The binder covers a largely nonpolar patch on a bacterial viroplasmin family protein, formed by two helices, the neighbouring strands and a loop, with charged and polar side chains around its rim. Every structure and every statement about binding here comes from computational prediction, not measurement.

Target sequence: MAKKKNAAYVVWKGHKTGVFDTWAQCQQATSGYAGAQFKGFTSKAEALAAFNGELSTPKAPTGHALTVDAAWNSVGKDMEYQGVWLDTGETAFRVGPIADGTNNIGEFLAIVHGLALLKQLGDDCPIYTDSATAMAWLRKKKANSQNVKEGRVDAKLIELLARAELWLQENPYPNKVLKWHTKDWGEIPADFGRK

Starting binder, 88 residues: QKKKKKKKKKKRFKKHLKQLAKALKRFEKDAKKGRDVRSAFLFVLNFFIFSFLFSNSGEPSEEDEKKAKKILKRLREAYRERRKKKRS

Co-folded model of the target and the binder:
Amino acid sequence: MAKKKNAAYVVWKGHKTGVFDTWAQCQQATSGYAGAQFKGFTSKAEALAAFNGELSTPKAPTGHALTVDAAWNSVGKDMEYQGVWLDTGETAFRVGPIADGTNNIGEFLAIVHGLALLKQLGDDCPIYTDSATAMAWLRKKKANSQNVKEGRVDAKLIELLARAELWLQENPYPNKVLKWHTKDWGEIPADFGRK
Amino acid sequence: QKKKKKKKKKKRFKKHLKQLAKALKRFEKDAKKGRDVRSAFLFVLNFFIFSFLFSNSGEPSEEDEKKAKKILKRLREAYRERRKKKRS
């Protein structure tokens, strides 16, 4: 049995948008286009449905919200995190570099910092993160980091995590913490960009 | 031991409170002059949040706690006013 080949290609962002029958047509529509969005499908019916928006994809959020993200620097072995307002693009906070962090630790801390900031502002807006792991840790109010369990994290960062966890235990918050759908919406505004 | 540690925490909180009060005063001055105060306002709030989150806040006296709440109330009011103007 030969492996299935793509029957169609969808281009949502490119020089041309639409449903194309061949890779060559898709390549021509996307080559040299910054931020091109396309996908191959083994069914033309599925490709048409995807292009027409029949797939369940939430609309990109607009309006007042806080976005958060983290970055890890493999050279310096440190991490940073930040929050950026969705509607204005202004930086709300930036913290780091912090030694011995991981991307997951940074994303967790970014959410908790954002919640603490919004509480001080009396602001009930949502927070967006692209990290399912950080969202899971938030639900448990506990960072489940392998590096912490294995003793590879500086005592200062362990204390920071414990204080963030304690803050979550002591501070109810009305803010929704929501997933940023990067594939559908592009990079989260709090992304640190090209390094 | 514990008494000395508690006194040191109260001194640290008072220091941060003075920094916050200075930042509020600067924010209000710049706002009266019509300057863009977005970054300065958020810097002040982040400095305050970072101090609390990183356990560098100290332990307030009742008087200093009241003063901190009053400053935060004024910062919240300024934040809401800024958001209103941005949406007009």
């Amino acid at each position: 049995m030969a492996k299935k080949k793509n029957a169609a290609y969808v281009v949502w962002k490119g020089h041309k948008t639409g449903v194309f029958d061949t890779w060559a047509q898709c390549q021509q529509a996307t080559s040299g286009y910054a931020g091109a969005q396309f996908k191959g499908f083994t069914s033309k019916a599925e490709a048409l449905a995807a292009f027409n928006g029949e797939l369940s994809t939430p609309k990109a959020p607009t309006g007042h919200a806080l976005t958060v993200d983290a970055a890890w620097n493999s050279v310096g072995k440190d991490m940073e995190y930040q929050g950026v307002w969705l509607d204005t693009g202004e930086t709300a906070f930036r913290v780091g570099p912090i030694a011995d962090g991981t991307n997951n630790i940074g994303e967790f801390l970014a959410i908790v910092h954002g919640l603490a900031l919004l509480k001080q502002l009396g602001d009930d807006c949502p927070i967006y993160t692209d990290s399912a792991t950080a969202m899971a840790w938030l639900r448990k109010k506990k960072a489940n980091s392998q590096n912490v369990k294995e003793g590879r994290v500086d005592a200062k960062l362990i204390e920071l995590l414990a204080r963030a966890e304690l803050w979550l235990q002591e501070n109810p918050y009305p803010n929704k913490v929501l997933k940023w759908h990067t594939k559908d919406w592009g990079e989260i505004p709090a992304d640190f960009g090209r390094k | 031991q514990k008494k000395k540690k508690k006194k040191k925490k109260k001194k640290r909180f008072k220091k941060h409170l003075k920094q916050l009060a200075k930042a509020l005063k600067r924010f209000e001055k710049d706002a009266k002059k019509g300057r863009d105060v977005r970054s300065a306002f958020l810097f002040v709030l982040n400095f305050f949040i970072f101090s609390f989150l990183f356990s560098n806040s100290g332990e307030p006296s009742e008087e200093d706690e009241k003063k901190a709440k009053k400053i935060l109330k004024r910062l919240r009011e300024a934040y809401r006013e800024r958001r209103k103007k941005k949406r007009s």

The binder's second helix lies across the patch, and its third helix reaches one edge. Each round makes a substitution in the baseline, the best design so far.

Round 1 is K86D. Lys86, in the binder's third helix, rests against target Thr88 and forms a salt bridge with target Glu90. Predicted binding is on par with the baseline, which stays. Asp86 has no steady partner, while binder Leu53 picks up target Trp167. The peripheral salt bridge appears dispensable, perhaps because it is exposed to water.

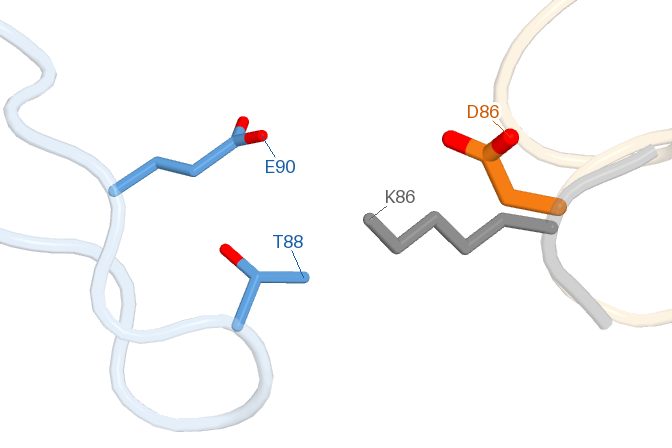
K86D beside target Thr88 and Glu90, with the old side chain gray, the new one orange and target residues blue. Throughout, dashed lines are the polar contacts of just the one model drawn; the discussion ignores those that don't recur across predictions.

Round 2 is F50L. Phe50, in the second helix, leans on target Val95. The substitution pushes predicted binding sharply upward, and this variant becomes the baseline. Leu50 keeps Val95 and adds target His113. Elsewhere, binder Arg12 pairs with target Glu159, Phe48 meets target Gln120, and Leu53 meets target Trp167. Binder Arg76 and Tyr79 leave target Leu121, and Phe52 loses its backbone hydrogen bond to target Arg163. The smaller side chain probably lets the whole helix settle differently.

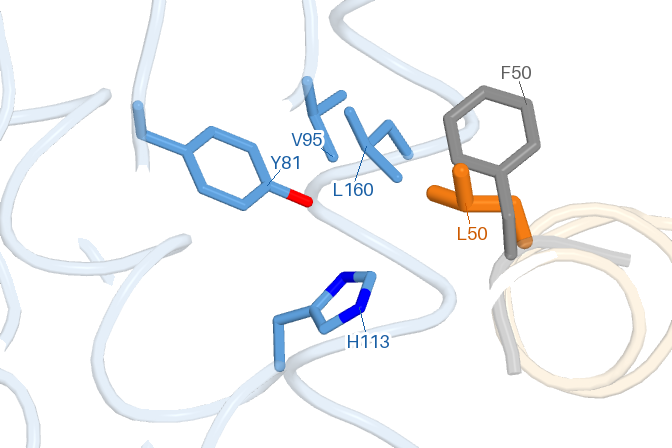
F50L with target Tyr81, Val95, His113 and Leu160.

Round 3 is F52L. Phe52, also in the second helix, only grazes target Arg163. The variant is dropped, with far weaker predicted binding. Leu52 grazes the same residue, so local contacts do not explain the loss. Binder Arg12, Phe41 and Phe48 lose their partners, and binder Asp36 approaches the like-charged target Glu90. The ring may help hold the binder's shape.

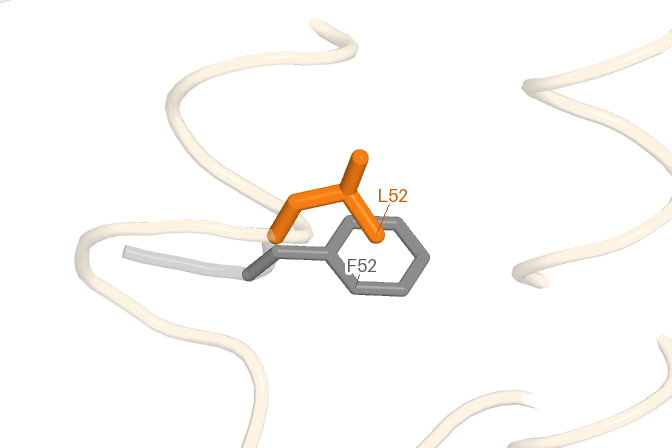
F52L, with no target residue near enough to be drawn.

Round 4 is L42M. Leu42, in the second helix, lightly brushes target Trp85, Thr91, Ala92 and Leu117. Predicted affinity is reduced. Met42 sits more firmly against Ala92 and Leu117, but the Arg12 salt bridge goes, binder Ile49 leaves target Gln120, and binder Phe54 leaves target Arg163. A longer side chain may gain local contact by displacing the rest of the helix.

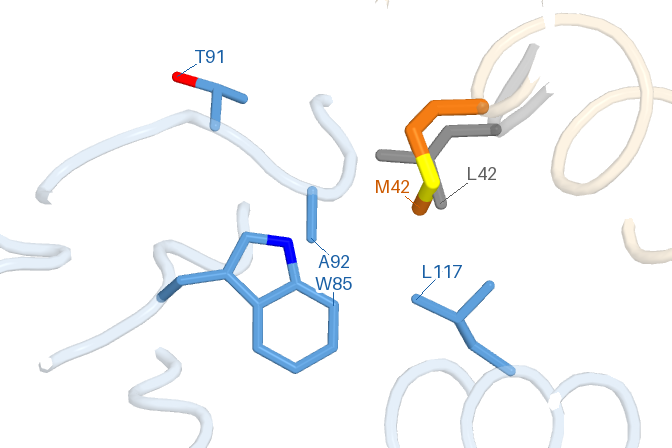
L42M with target Trp85, Thr91, Ala92 and Leu117.

Round 5 is F48H. Binder Phe48 lies against target Gln120. The variant is likely a looser binder than the baseline. His48 finds no lasting contact, and binder Arg12 and Asn56 lose their polar links to target Glu159. A smaller, more polar ring presumably covers the glutamine less well.

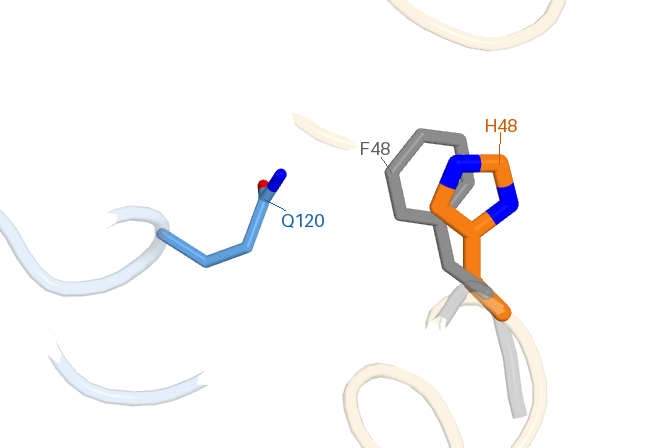
F48H next to target Gln120.

Round 6 is N46D. Asn46, midway along the second helix, touches target Phe93 and hydrogen bonds to target His113 and the backbone of target Ala92. The prediction is a large loss relative to the baseline. The variant cannot be placed on the target with confidence. Asparagine both donates and accepts hydrogen bonds, whereas aspartate's side chain only accepts them, so the amide's donor role may be essential.

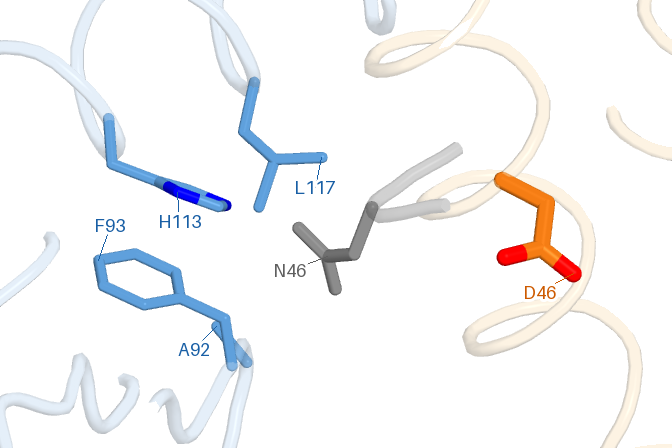
N46D laid onto the earlier design's pose, with target Ala92, Phe93, His113 and Leu117.

Round 7 is N56Y. Asn56, in the loop after the second helix, contacts target Glu159 and makes a backbone hydrogen bond with it. Predicted binding falls steeply. Tyr56 makes a backbone hydrogen bond with target Arg163 instead, while binder Phe48, Leu53 and Phe54 each give up contact. Asparagine readily adopts turn geometries that other residues resist, so the loop may have changed shape.

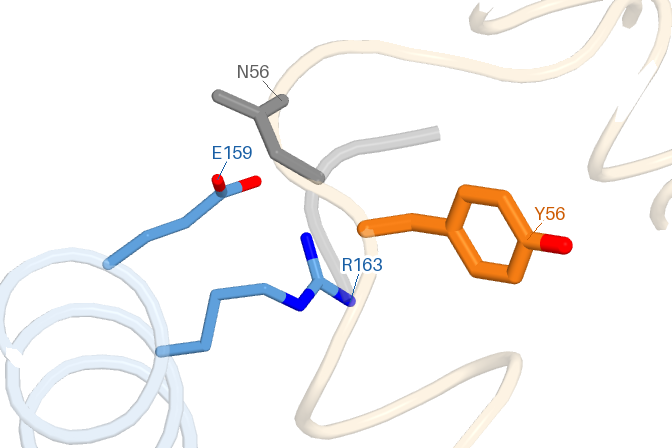
N56Y with target Glu159 and Arg163.

Round 8 is N46A, returning to the asparagine that links target Ala92 and His113 and touches Phe93. This variant is expected to bind far worse and is set aside. No reliable binding position emerges. Alanine adds no charge, so together with N46D it suggests that the amide's hydrogen bonds themselves anchor the helix.

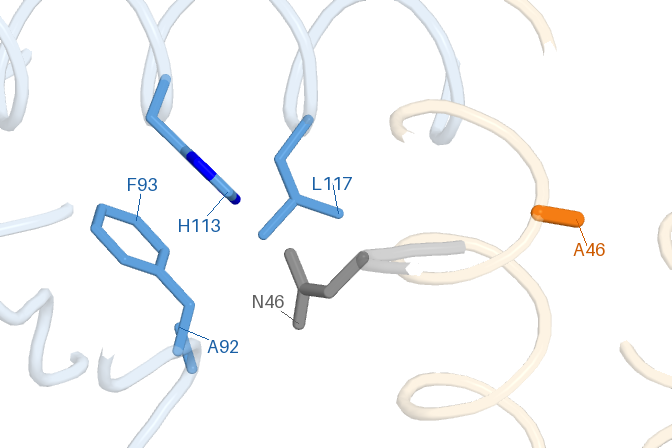
N46A superimposed on the earlier design's pose, with target Ala92, Phe93, His113 and Leu117.

Round 9 is L53F. Leu53, at the end of the second helix, rests on target Trp167 and has a backbone hydrogen bond with target Arg163. Modelled affinity is greatly reduced. Phe53 makes neither contact and turns to target Gln120, which binder Phe48 vacates. Binder Phe54 also leaves target His113, and the Arg12 salt bridge breaks. The ring seems too bulky for leucine's place.

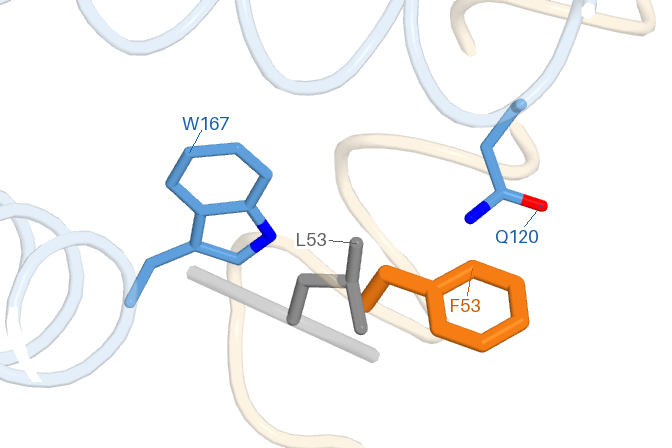
L53F with target Gln120 and Trp167.

Round 10 is S55V. Ser55, in the binder's loop, hydrogen bonds to target Glu159 and, through the backbone, to target Arg163. The variant is likely much looser than the baseline. Its placement on the target is uncertain. Valine lacks the hydroxyl, and its branching may restrict the loop.

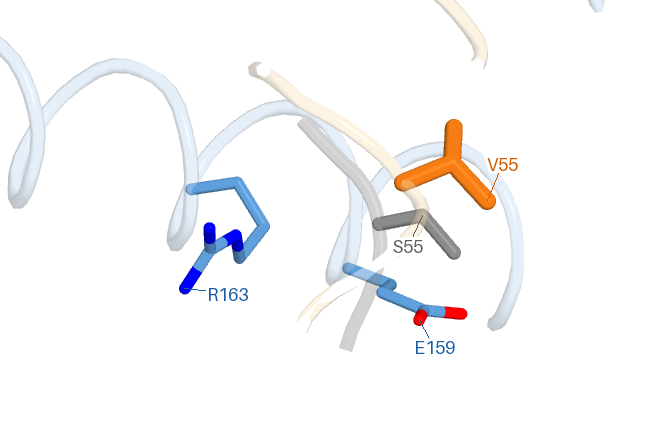
S55V with target Glu159 and Arg163.

Round 11 is F48T, again replacing the ring that covers target Gln120. The computed result is a large loss. No dependable bound arrangement is found. Threonine is smaller than histidine and a poor helix former, and both substitutions point to a need for a broad nonpolar face here.

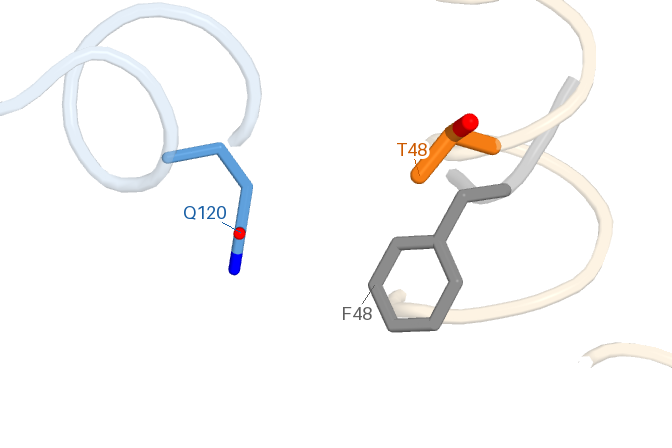
F48T next to target Gln120.

Round 12 is F54R. Phe54, at the start of the binder's loop, nestles among target Val112, His113, Ala116, Leu160, Arg163, Ala164 and Trp167. The substitution drives predicted binding far down. Arg54 only skims target Ile98, Glu159, Leu160 and Arg163, and binder Arg12, Phe48 and Asn56 lose contacts. A positive charge probably cannot settle in this mostly nonpolar pocket, especially beside Arg163.

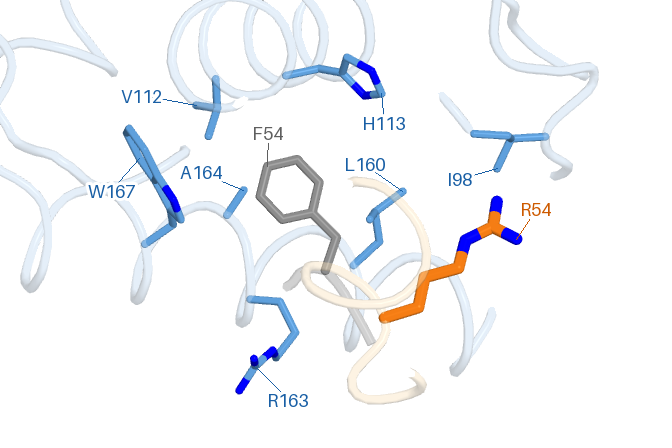
F54R with target Ile98, Val112, His113, Leu160, Arg163, Ala164 and Trp167.

Round 13 is L42F, at the leucine loosely bordered by target Trp85, Thr91, Ala92 and Leu117. With much weaker predicted binding, the variant is dropped. Phe42 presses on target Trp85 and Leu121, but binder Arg12, Phe48 and Leu53 lose their hold on target Glu159, Gln120 and Trp167. As with methionine, closer contact here seems to unseat the interface farther along.

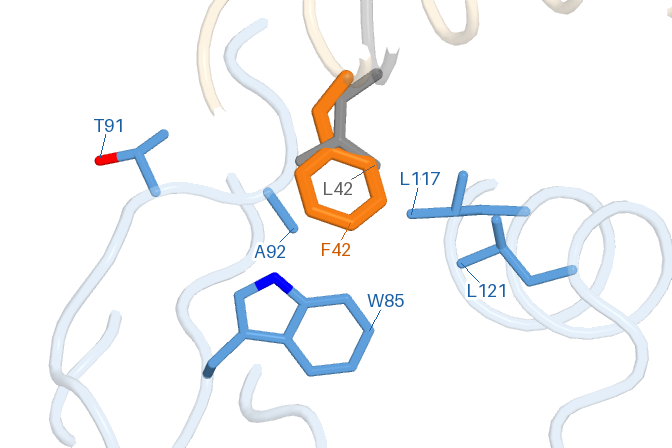
L42F with target Trp85, Thr91, Ala92, Leu117 and Leu121.

Round 14 is R76K. Arg76, in the third helix, hydrogen bonds to both the backbone and the side chain of target Gln120. Predicted affinity is improved, and the substitution joins F50L in the baseline. Lys76 keeps both bonds, and the only contact change is that binder Ile49 leaves Gln120. The contacts do not explain the gain, though lysine's compact tip may fit more easily.

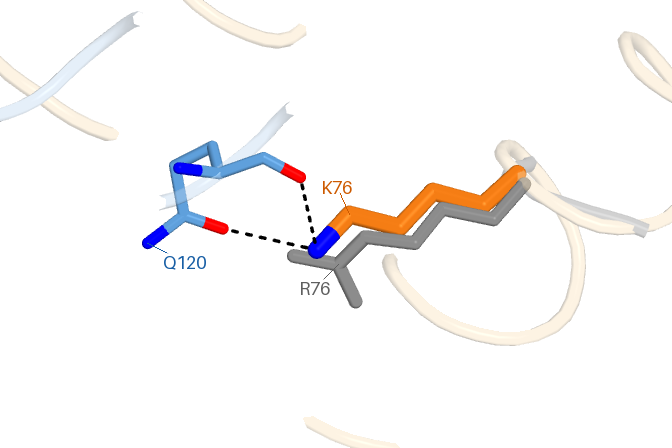
R76K beside target Gln120.

Round 15 is L45N. Leu45, in the second helix, sits against target Leu117, Gln120 and Leu121. The variant is likely far looser than the baseline. It has no well-defined position on the target. A polar amide facing these leucines would probably shed water without finding enough hydrogen bonds in return.

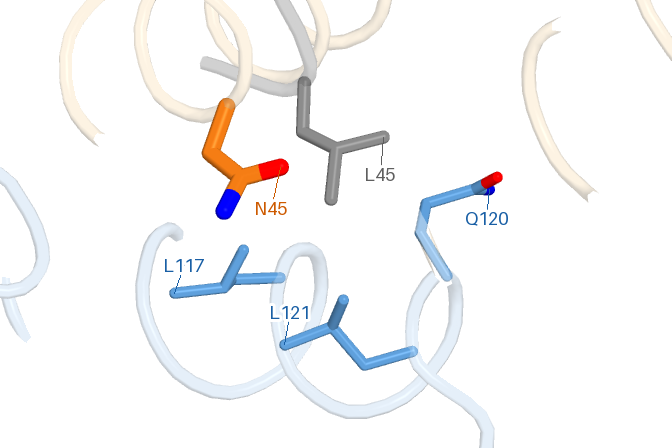
L45N with target Leu117, Gln120 and Leu121.

Round 16 is N56L, revisiting the loop asparagine that touches and hydrogen bonds to target Glu159. The prediction is a large loss against the baseline. Leu56 still touches Glu159 but lacks the backbone bond. Binder Leu53 loses its bond to target Arg163, and Arg12 and Phe48 also disengage. As with tyrosine, a larger, less polar residue appears to disturb the loop.

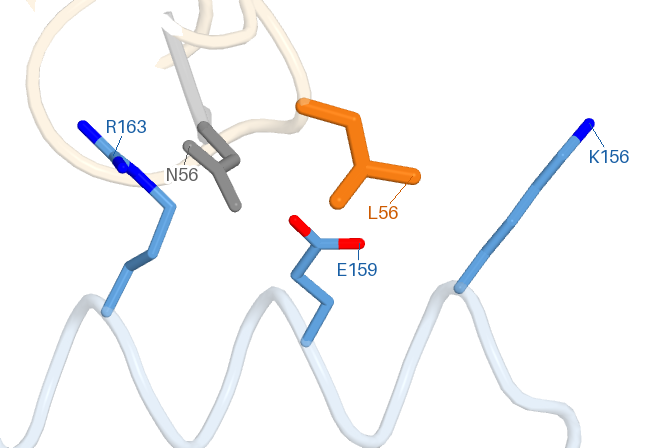
N56L with target Lys156, Glu159 and Arg163.

The best design overall is F50L/R76K. It is predicted to bind far better than the starting binder, with a confidently modelled interface.

Final sequence: QKKKKKKKKKKRFKKHLKQLAKALKRFEKDAKKGRDVRSAFLFVLNFFILSFLFSNSGEPSEEDEKKAKKILKRLKEAYRERRKKKRS

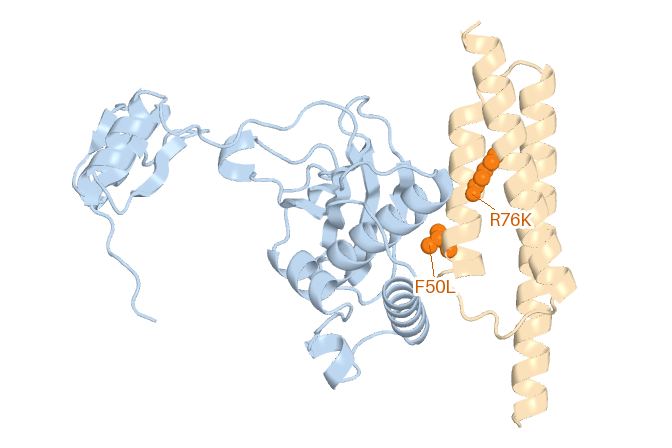
The final complex, with the target pale blue, the binder pale orange and the substituted side chains as orange spheres.

The predictions favor a nonpolar helix face with a precisely placed polar anchor. Binder Leu45 covers target Leu117 and Leu121, helped by Phe41 and Ile49, which go untested. Phe54 fills the pocket between the target's helices, and Phe48 supplies a broad ring over target Gln120. The anchor is Asn46, whose amide links target Ala92 and His113. Leucine is favored over phenylalanine at binder positions 42, 50 and 53, while position 52 prefers phenylalanine despite scant contact.

At the rim, the predictions favor small polar residues, Ser55 and Asn56, near target Glu159 and Arg163, and lysine at binder position 76 for target Gln120. The salt bridge from binder Arg12 to Glu159 vanishes in many weaker variants, though it may only signal good seating, and the one from Lys86 appears optional. The changes to avoid are polar or charged residues at binder positions 45, 48 and 54, loss of the Asn46 amide, nonpolar replacements at 55 and 56, and longer or bulkier side chains at 42, 50 and 53.